Engineer: The target is KWG from Leptospira, listed under Moraxellaceae, possibly a single domain: MGCLKDGLAQVKQNGKWGFIDETGKVVIPIQYDWAWSFSEGLAEVKQNGKWGFVDNTGKVVIPIQYDWTWSFLEGLAQVKQNGKWGFVDKTGKVVIPVQYDYVWVFENGKALVQLNDEEFYIDKTGKRLN

The starting minibinder is: QKRRKKRERVNQLVKREASQIEDTLDEMVENSSNFDADDRALIEERADKMIDHLYKTYPEEYELISEAEKRLRKRIRSVFSQ

Predicted complex (target, then binder):
Amino acid sequence: MGCLKDGLAQVKQNGKWGFIDETGKVVIPIQYDWAWSFSEGLAEVKQNGKWGFVDNTGKVVIPIQYDWTWSFLEGLAQVKQNGKWGFVDKTGKVVIPVQYDYVWVFENGKALVQLNDEEFYIDKTGKRLN
Amino acid sequence: QKRRKKRERVNQLVKREASQIEDTLDEMVENSSNFDADDRALIEERADKMIDHLYKTYPEEYELISEAEKRLRKRIRSVFSQ
């Protein structure tokens, strides 16, 4: 058994990825085109050119529908769809709508965003701060 | 003081993002996964986007980001090289 993250290790079979537990039991089905290691209780998975997140029980928490995702930081993750950016939380709720031309990470409860050549800060609810 | 805190924060973020890739590589090697060129392409794409995002977000920290990129690319080459 290799390196475990959140009690699970990635495994590849027939060109697909999934996760097994310490006993070798498949917990997350071996069906994804790619899977990153767990971070903060969720793992990014790829299927059919799209990204989403699964939890350590194998449940798809964040639908596999985004063009790109980044890791969670301060409870939110950047998601990209149709050339625009927003944020989701760990429950799969889109907390900050996918509408920004660019978004930076949250740091100390605020993130710099770009919309129509304007840059400004928002809080974790999406409310503009400046 | 604020610049020192910002640099420390950037360093932690860089390490965090790089460690996701590094942990996956370690897991692949340790588990004797049957990884191939398609797997490398996916890892390289993540690294490319991570590095581009970091440069766009923290352009003033280009030296820190550049050194992190060098270490990451070397690790990737080591895992996938003959």
């Amino acid at each position: 058994m290799g390196c475990l993250k959140d009690g699970l290790a990635q495994v590849k079979q027939n060109g697909k990825w999934g996760f097994i537990d310490e006993t070798g039991k498949v917990v997350i089905p071996i069906q994804y085109d790619w899977a990153w290691s767990f971070s903060e209780g969720l793992a990014e998975v790829k299927q059919n050119g799209k990204w989403g997140f699964v939890d350590n029980t194998g449940k798809v928490v964040i639908p596999i529908q985004y063009d790109w995702t980044w890791s969670f930081l301060e409870g939110l993750a950047q998601v990209k769809q149709n050339g625009k950016w927003g944020f989701v939380d760990k429950t799969g709720k889109v907390v900050i709508p996918v509408q920004y031309d660019y978004v930076w990470v949250f740091e100390n409860g605020k993130a710099l965003v770009q919309l129509n050549d304007e840059e400004f800060y928002i809080d974790k609810t999406g409310k503009r701060l400046n | 003081q604020k610049r020192r805190k910002k640099r420390e924060r950037v360093n932690q973020l860089v390490k965090r993002e790089a460690s996701q890739i590094e942990d996956t590589l370690d897991e692949m090697v340790e588990n004797s996964s049957n990884f191939d060129a398609d797997d490398r392409a996916l890892i390289e794409e993540r690294a490319d986007k991570m590095i581009d995002h970091l440069y766009k977000t923290y352009p003033e920290e280009y030296e820190l980001i550049s050194e992190a990129e060098k270490r990451l690319r070397k690790r990737i080459r080591s895992v996938f090289s003959q």

How does it sit?

Analyst: Two helices and their connecting loop lie across a tryptophan-rich surface. The first helix reaches target K5, W17, S37 and S71, the loop meets target K12, and the second helix runs along target W34, W36, W68, W70 and W104. Every structure and binding effect here comes from computation, with nothing measured in a laboratory.

Engineer: That design is our first template. What does R46N do in the second helix?

Analyst: It is predicted to be severely damaging. Arginine lies against target W36, W68 and W70 and forms a salt bridge with target E44. Asparagine is short and neutral, and no reliable binding arrangement emerges.

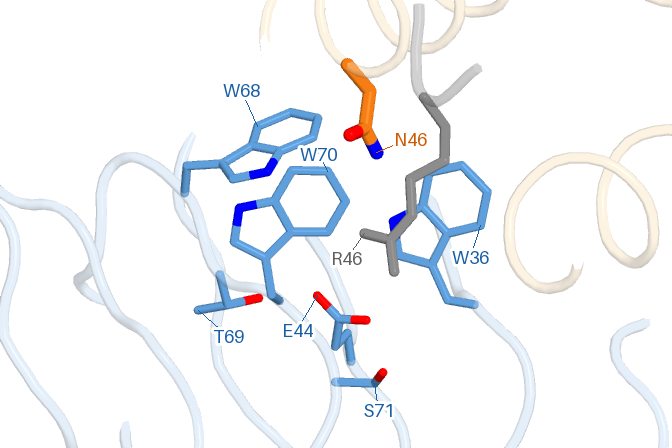
R46N near target W36, E44, W68 and W70, with the old side chain gray, the new one orange and target residues blue. The close-ups each come from a single predicted structure, whose polar contacts are dashed; the description keeps to bonds found in a majority of the models.

Engineer: And R46L?

Analyst: This replacement is computed to be highly unfavorable, again without a trustworthy placement. Leucine could suit tryptophans but cannot pair with target E44, so hydrophobicity alone seems insufficient.

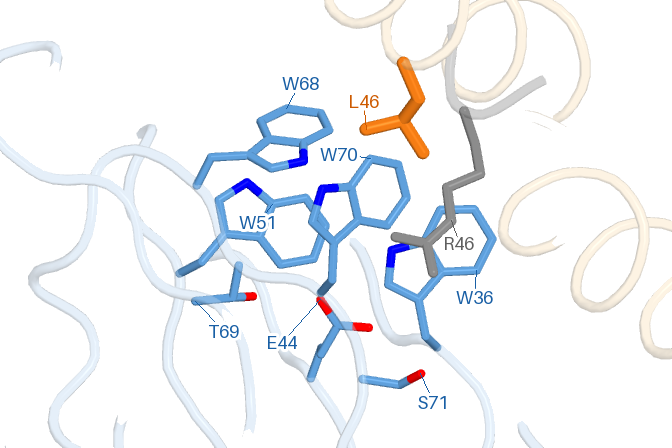
R46L near target W36, E44, W68 and W70.

Engineer: What about H53I, farther along that helix?

Analyst: The replacement is predicted to be advantageous and enters the template. Histidine touches target Y102; isoleucine keeps that contact and adds target W104. Covering this aromatic patch more fully probably helps, though contacts also change along the first helix.

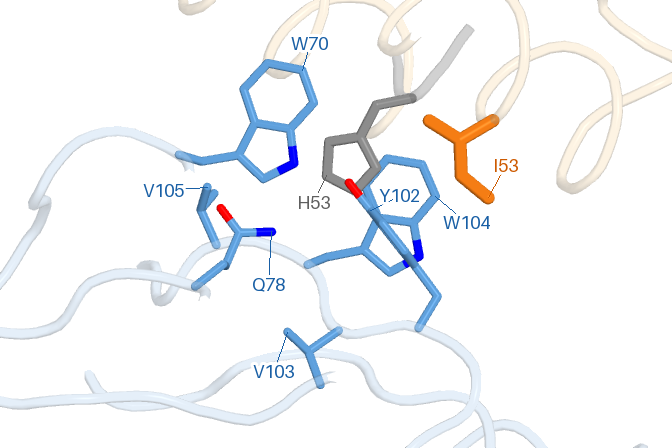
H53I near target Y102 and W104.

Engineer: How does R16Y+L42E compare?

Analyst: The pair is predicted to be tolerated, without a gain, so the template stands. In the first helix, tyrosine trades arginine's hydrogen bond to target Q78 for one to the target F72 backbone. In the second, glutamate keeps leucine's contact with target W34 and adds a salt bridge to target K46. Their separate effects are unknown.

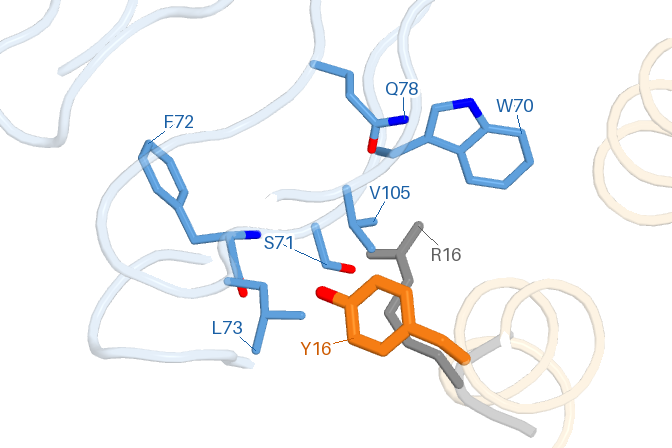
R16Y near target F72, L73, Q78 and V105.

Engineer: What happens with T24K in the first helix?

Analyst: It is computed to be unfavorable. Threonine rests on target W36 and hydrogen-bonds to target S37. Lysine reaches target E44 and S71, but the binder shifts, and both this position and binder Q20 lose bonds to S37. The longer side chain may fit poorly despite its new salt bridge.

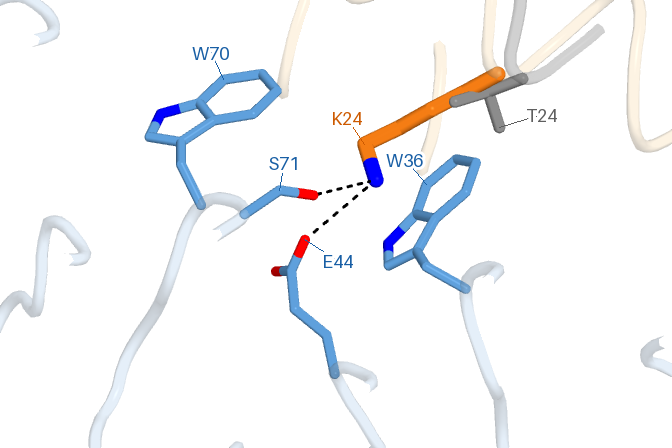
T24K near target W36, E44 and S71, with the old binder laid onto the new pose.

Engineer: And D39A, early in the second helix?

Analyst: That is predicted to be damaging. Alanine still touches target W34 but gives up aspartate's salt bridge to target K12. Binder N34 also loses its backbone hydrogen bond to K12, suggesting that the charge pair steadies the neighboring loop.

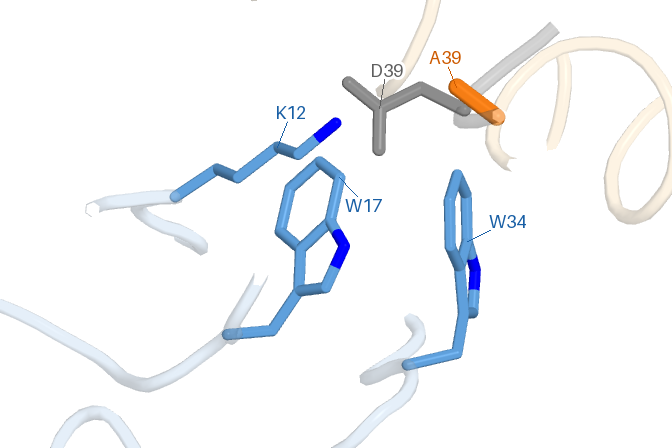
D39A near target K12, W17 and W34.

Engineer: What does the round with E27L+R46L show?

Analyst: Together they are computed to be strongly unfavorable, with no dependable pose. The template's E27 hydrogen-bonds to target S37 and the Q10 backbone, while its R46 pairs with target E44. Leucine can do neither job. R46L already has a similar effect alone, so this says little about E27L.

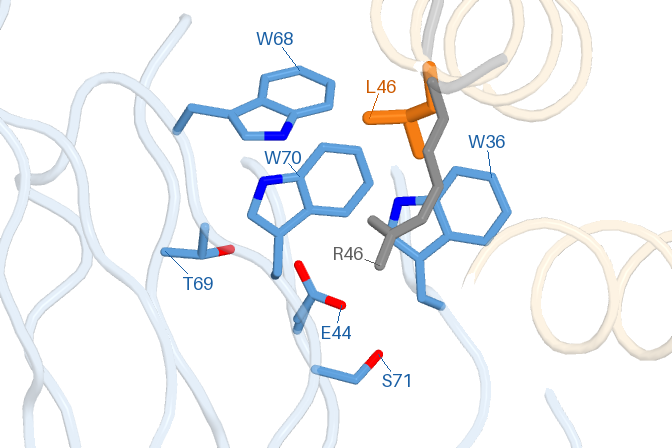
R46L near target W36, E44 and W70, with the variant laid onto the earlier design's pose.

Engineer: Then E27L by itself?

Analyst: It is computed to be favorable and joins H53I in the template. Glutamate's hydrogen bonds give way to packing against target G2, Q10 and W17, while binder D23 picks up a bond to target S37. A nonpolar side chain plausibly suits the surface beside W17, with a neighbor supplying the polar contact.

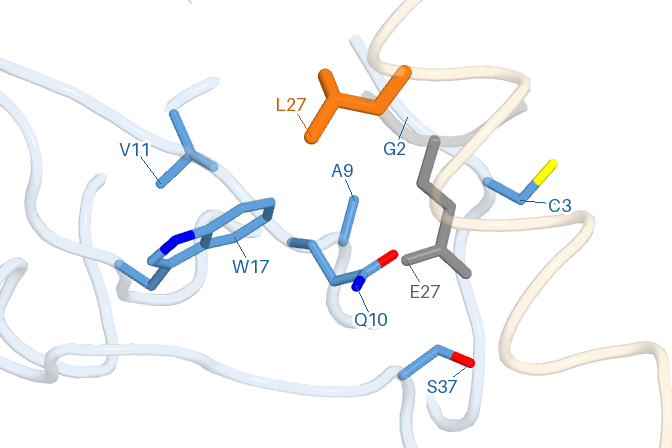
E27L near target G2, Q10, W17 and S37.

Engineer: How does L13Q+R46F fare?

Analyst: The combination is predicted to be very damaging. Position 13, in the first helix, moves from target E107 to V105. Phenylalanine keeps arginine's tryptophan contacts and adds target W51, but lacks the E44 salt bridge. The binder shifts and loses hydrogen bonds to target S37. Earlier rounds make R46F the likelier cause, though it is not isolated.

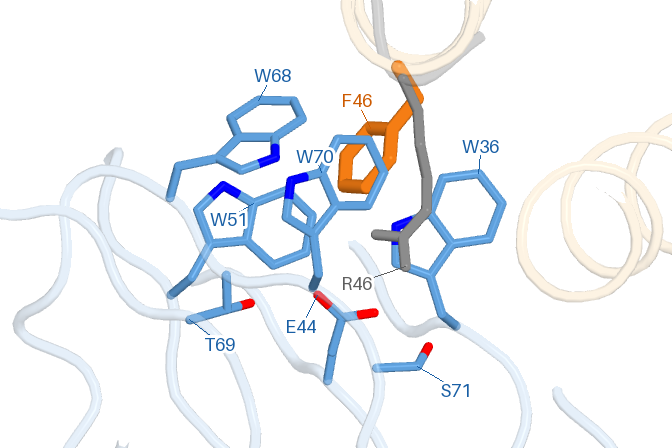
R46F near target W36, E44, W51, W68 and W70.

Engineer: What about I53V?

Analyst: Valine is computed to be neutral, so isoleucine stays. In this template, isoleucine touches target W70 and W104. Valine touches Y102 and W104, with a backbone hydrogen bond to the latter. Retaining W104 may be enough.

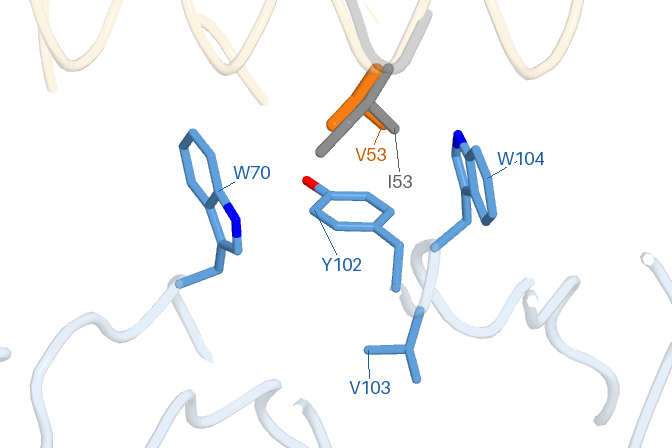
I53V near target W70, Y102 and W104.

Engineer: And N34W, in the binder's loop?

Analyst: It is predicted to be tolerated, with no net change, and is not kept. Tryptophan preserves the backbone bond to target K12 and exchanges asparagine's side-chain bond for packing on target V11 and K12. Binder F35 loses contact with K12, so gains and losses may cancel.

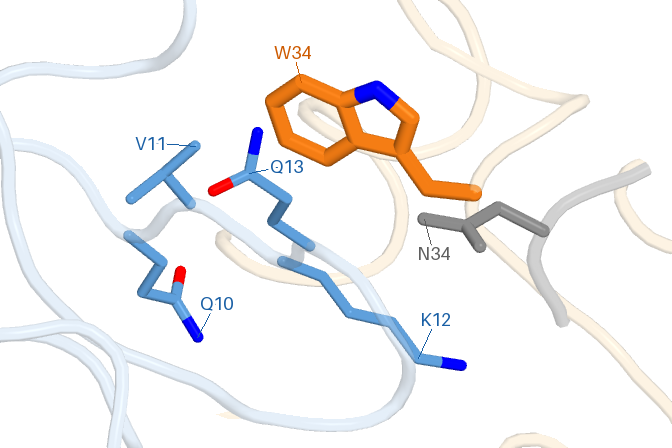
N34W near target V11 and K12.

Engineer: What does R46W do?

Analyst: It is computed to be sharply unfavorable. Tryptophan touches target W36, W51, W68, W70 and even E44, but cannot form arginine's salt bridge. Extensive aromatic contact apparently cannot substitute for the positive charge.

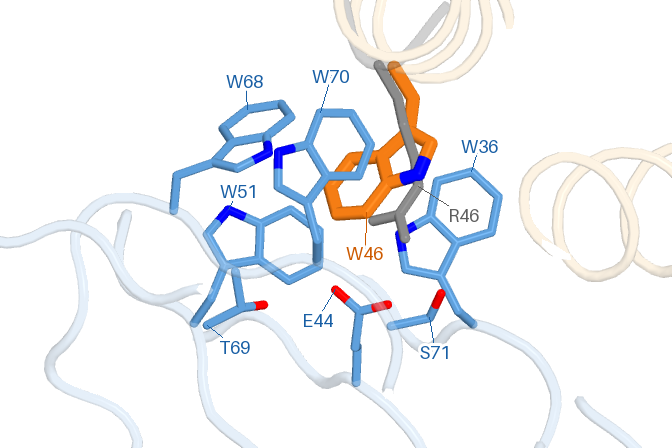
R46W near target W36, E44, W51, W68 and W70.

Engineer: And K49A, one helical turn along?

Analyst: Alanine is predicted to be tolerated, but brings no advantage, and the template keeps lysine. Both rest against target W68 and W70, suggesting that lysine's length and charge contribute little here.

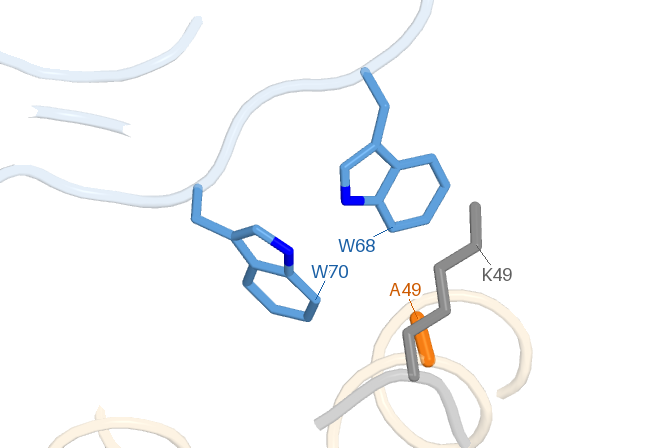
K49A near target W68 and W70.

Engineer: How does D39E+R46H turn out?

Analyst: This round is predicted to be heavily damaging. Glutamate preserves the salt bridge to target K12, although the binder's loop loses some contact there. Histidine, shorter than arginine and mostly uncharged, loses target E44 and W68. That is the likelier problem, but D39E cannot be judged separately.

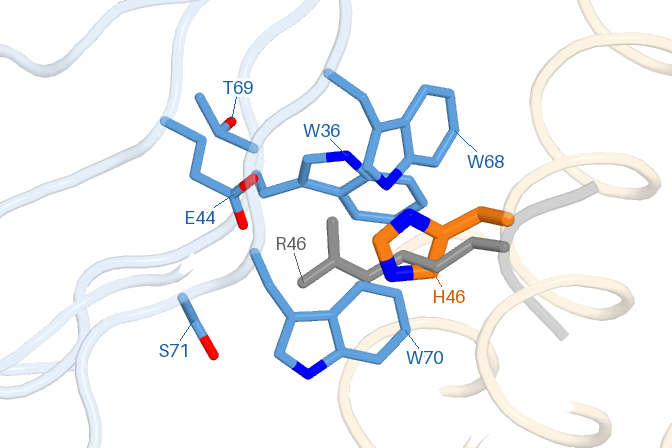
R46H near target W36, E44, W68 and W70.

Engineer: What about R46E?

Analyst: The charge reversal is computed to be markedly unfavorable. Glutamate leaves target E44, W68 and W70, touching W34 and W36 and pairing with target K46. The binder's loop also loses hydrogen bonds to target K12. Repulsion from E44 may compound the loss of the original salt bridge.

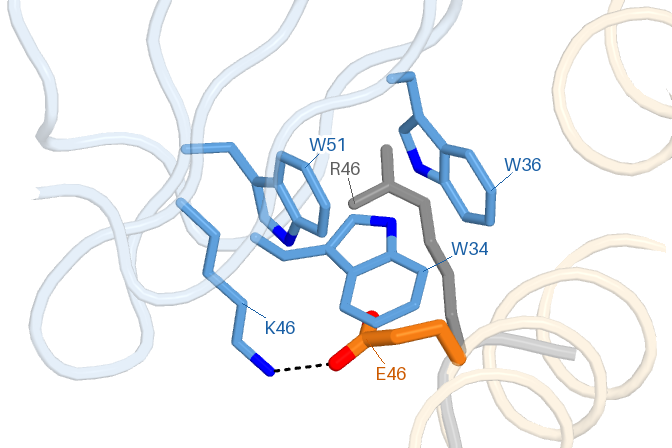
R46E near target W34, W36, K46 and W51, with the old binder laid onto the new pose.

Engineer: And L42E+I53R?

Analyst: The pair is predicted to be advantageous and becomes part of the template. Glutamate gives up leucine's contacts with target W36 and W51, keeps W34 and forms a salt bridge with target K46. Arginine retains isoleucine's packing on target W70 and W104 and adds a hydrogen bond to target Q78. Both plausibly combine packing with a polar partner, but neither appears alone, so the credit belongs to the pair.

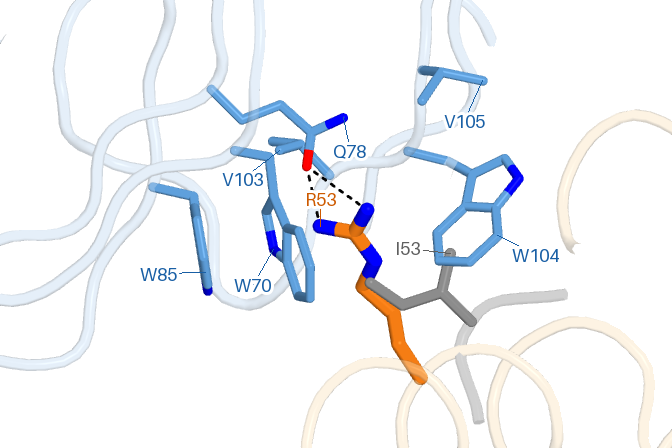
I53R near target W70, Q78 and W104.

Engineer: Which design is best overall?

Analyst: The one carrying E27L+L42E+H53R relative to the start. It is computed to be far more favorable, with a confidently modelled interface: QKRRKKRERVNQLVKREASQIEDTLDLMVENSSNFDADDRAEIEERADKMIDRLYKTYPEEYELISEAEKRLRKRIRSVFSQ

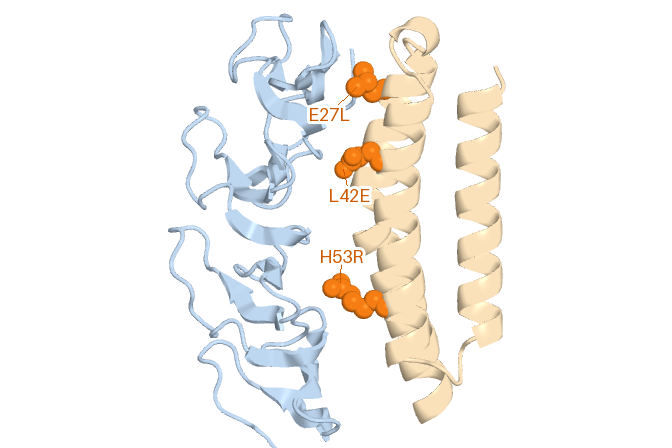
The whole final complex, with the target pale blue, the binder pale orange and side chains that differ from the start as orange spheres.

Engineer: So what does this target want from a binder?

Analyst: The predictions favor packing across its tryptophans, joined to well-placed charges. Above all, they favor arginine at binder position 46, lying against target W36, W68 and W70 while pairing with E44. They also favor aspartate at 39 facing target K12, leucine at 27 beside target W17, and threonine over lysine at 24.

At binder position 53, they favor a side chain that reaches target W104. Isoleucine and valine perform alike, and arginine does better when accompanied by glutamate at 42, facing target K46. Binder positions 34 and 49 appear more permissive.

The predictions argue against removing the charge at 39, putting lysine at 24, and especially replacing R46, even with a residue that offers more aromatic contact or a different salt bridge.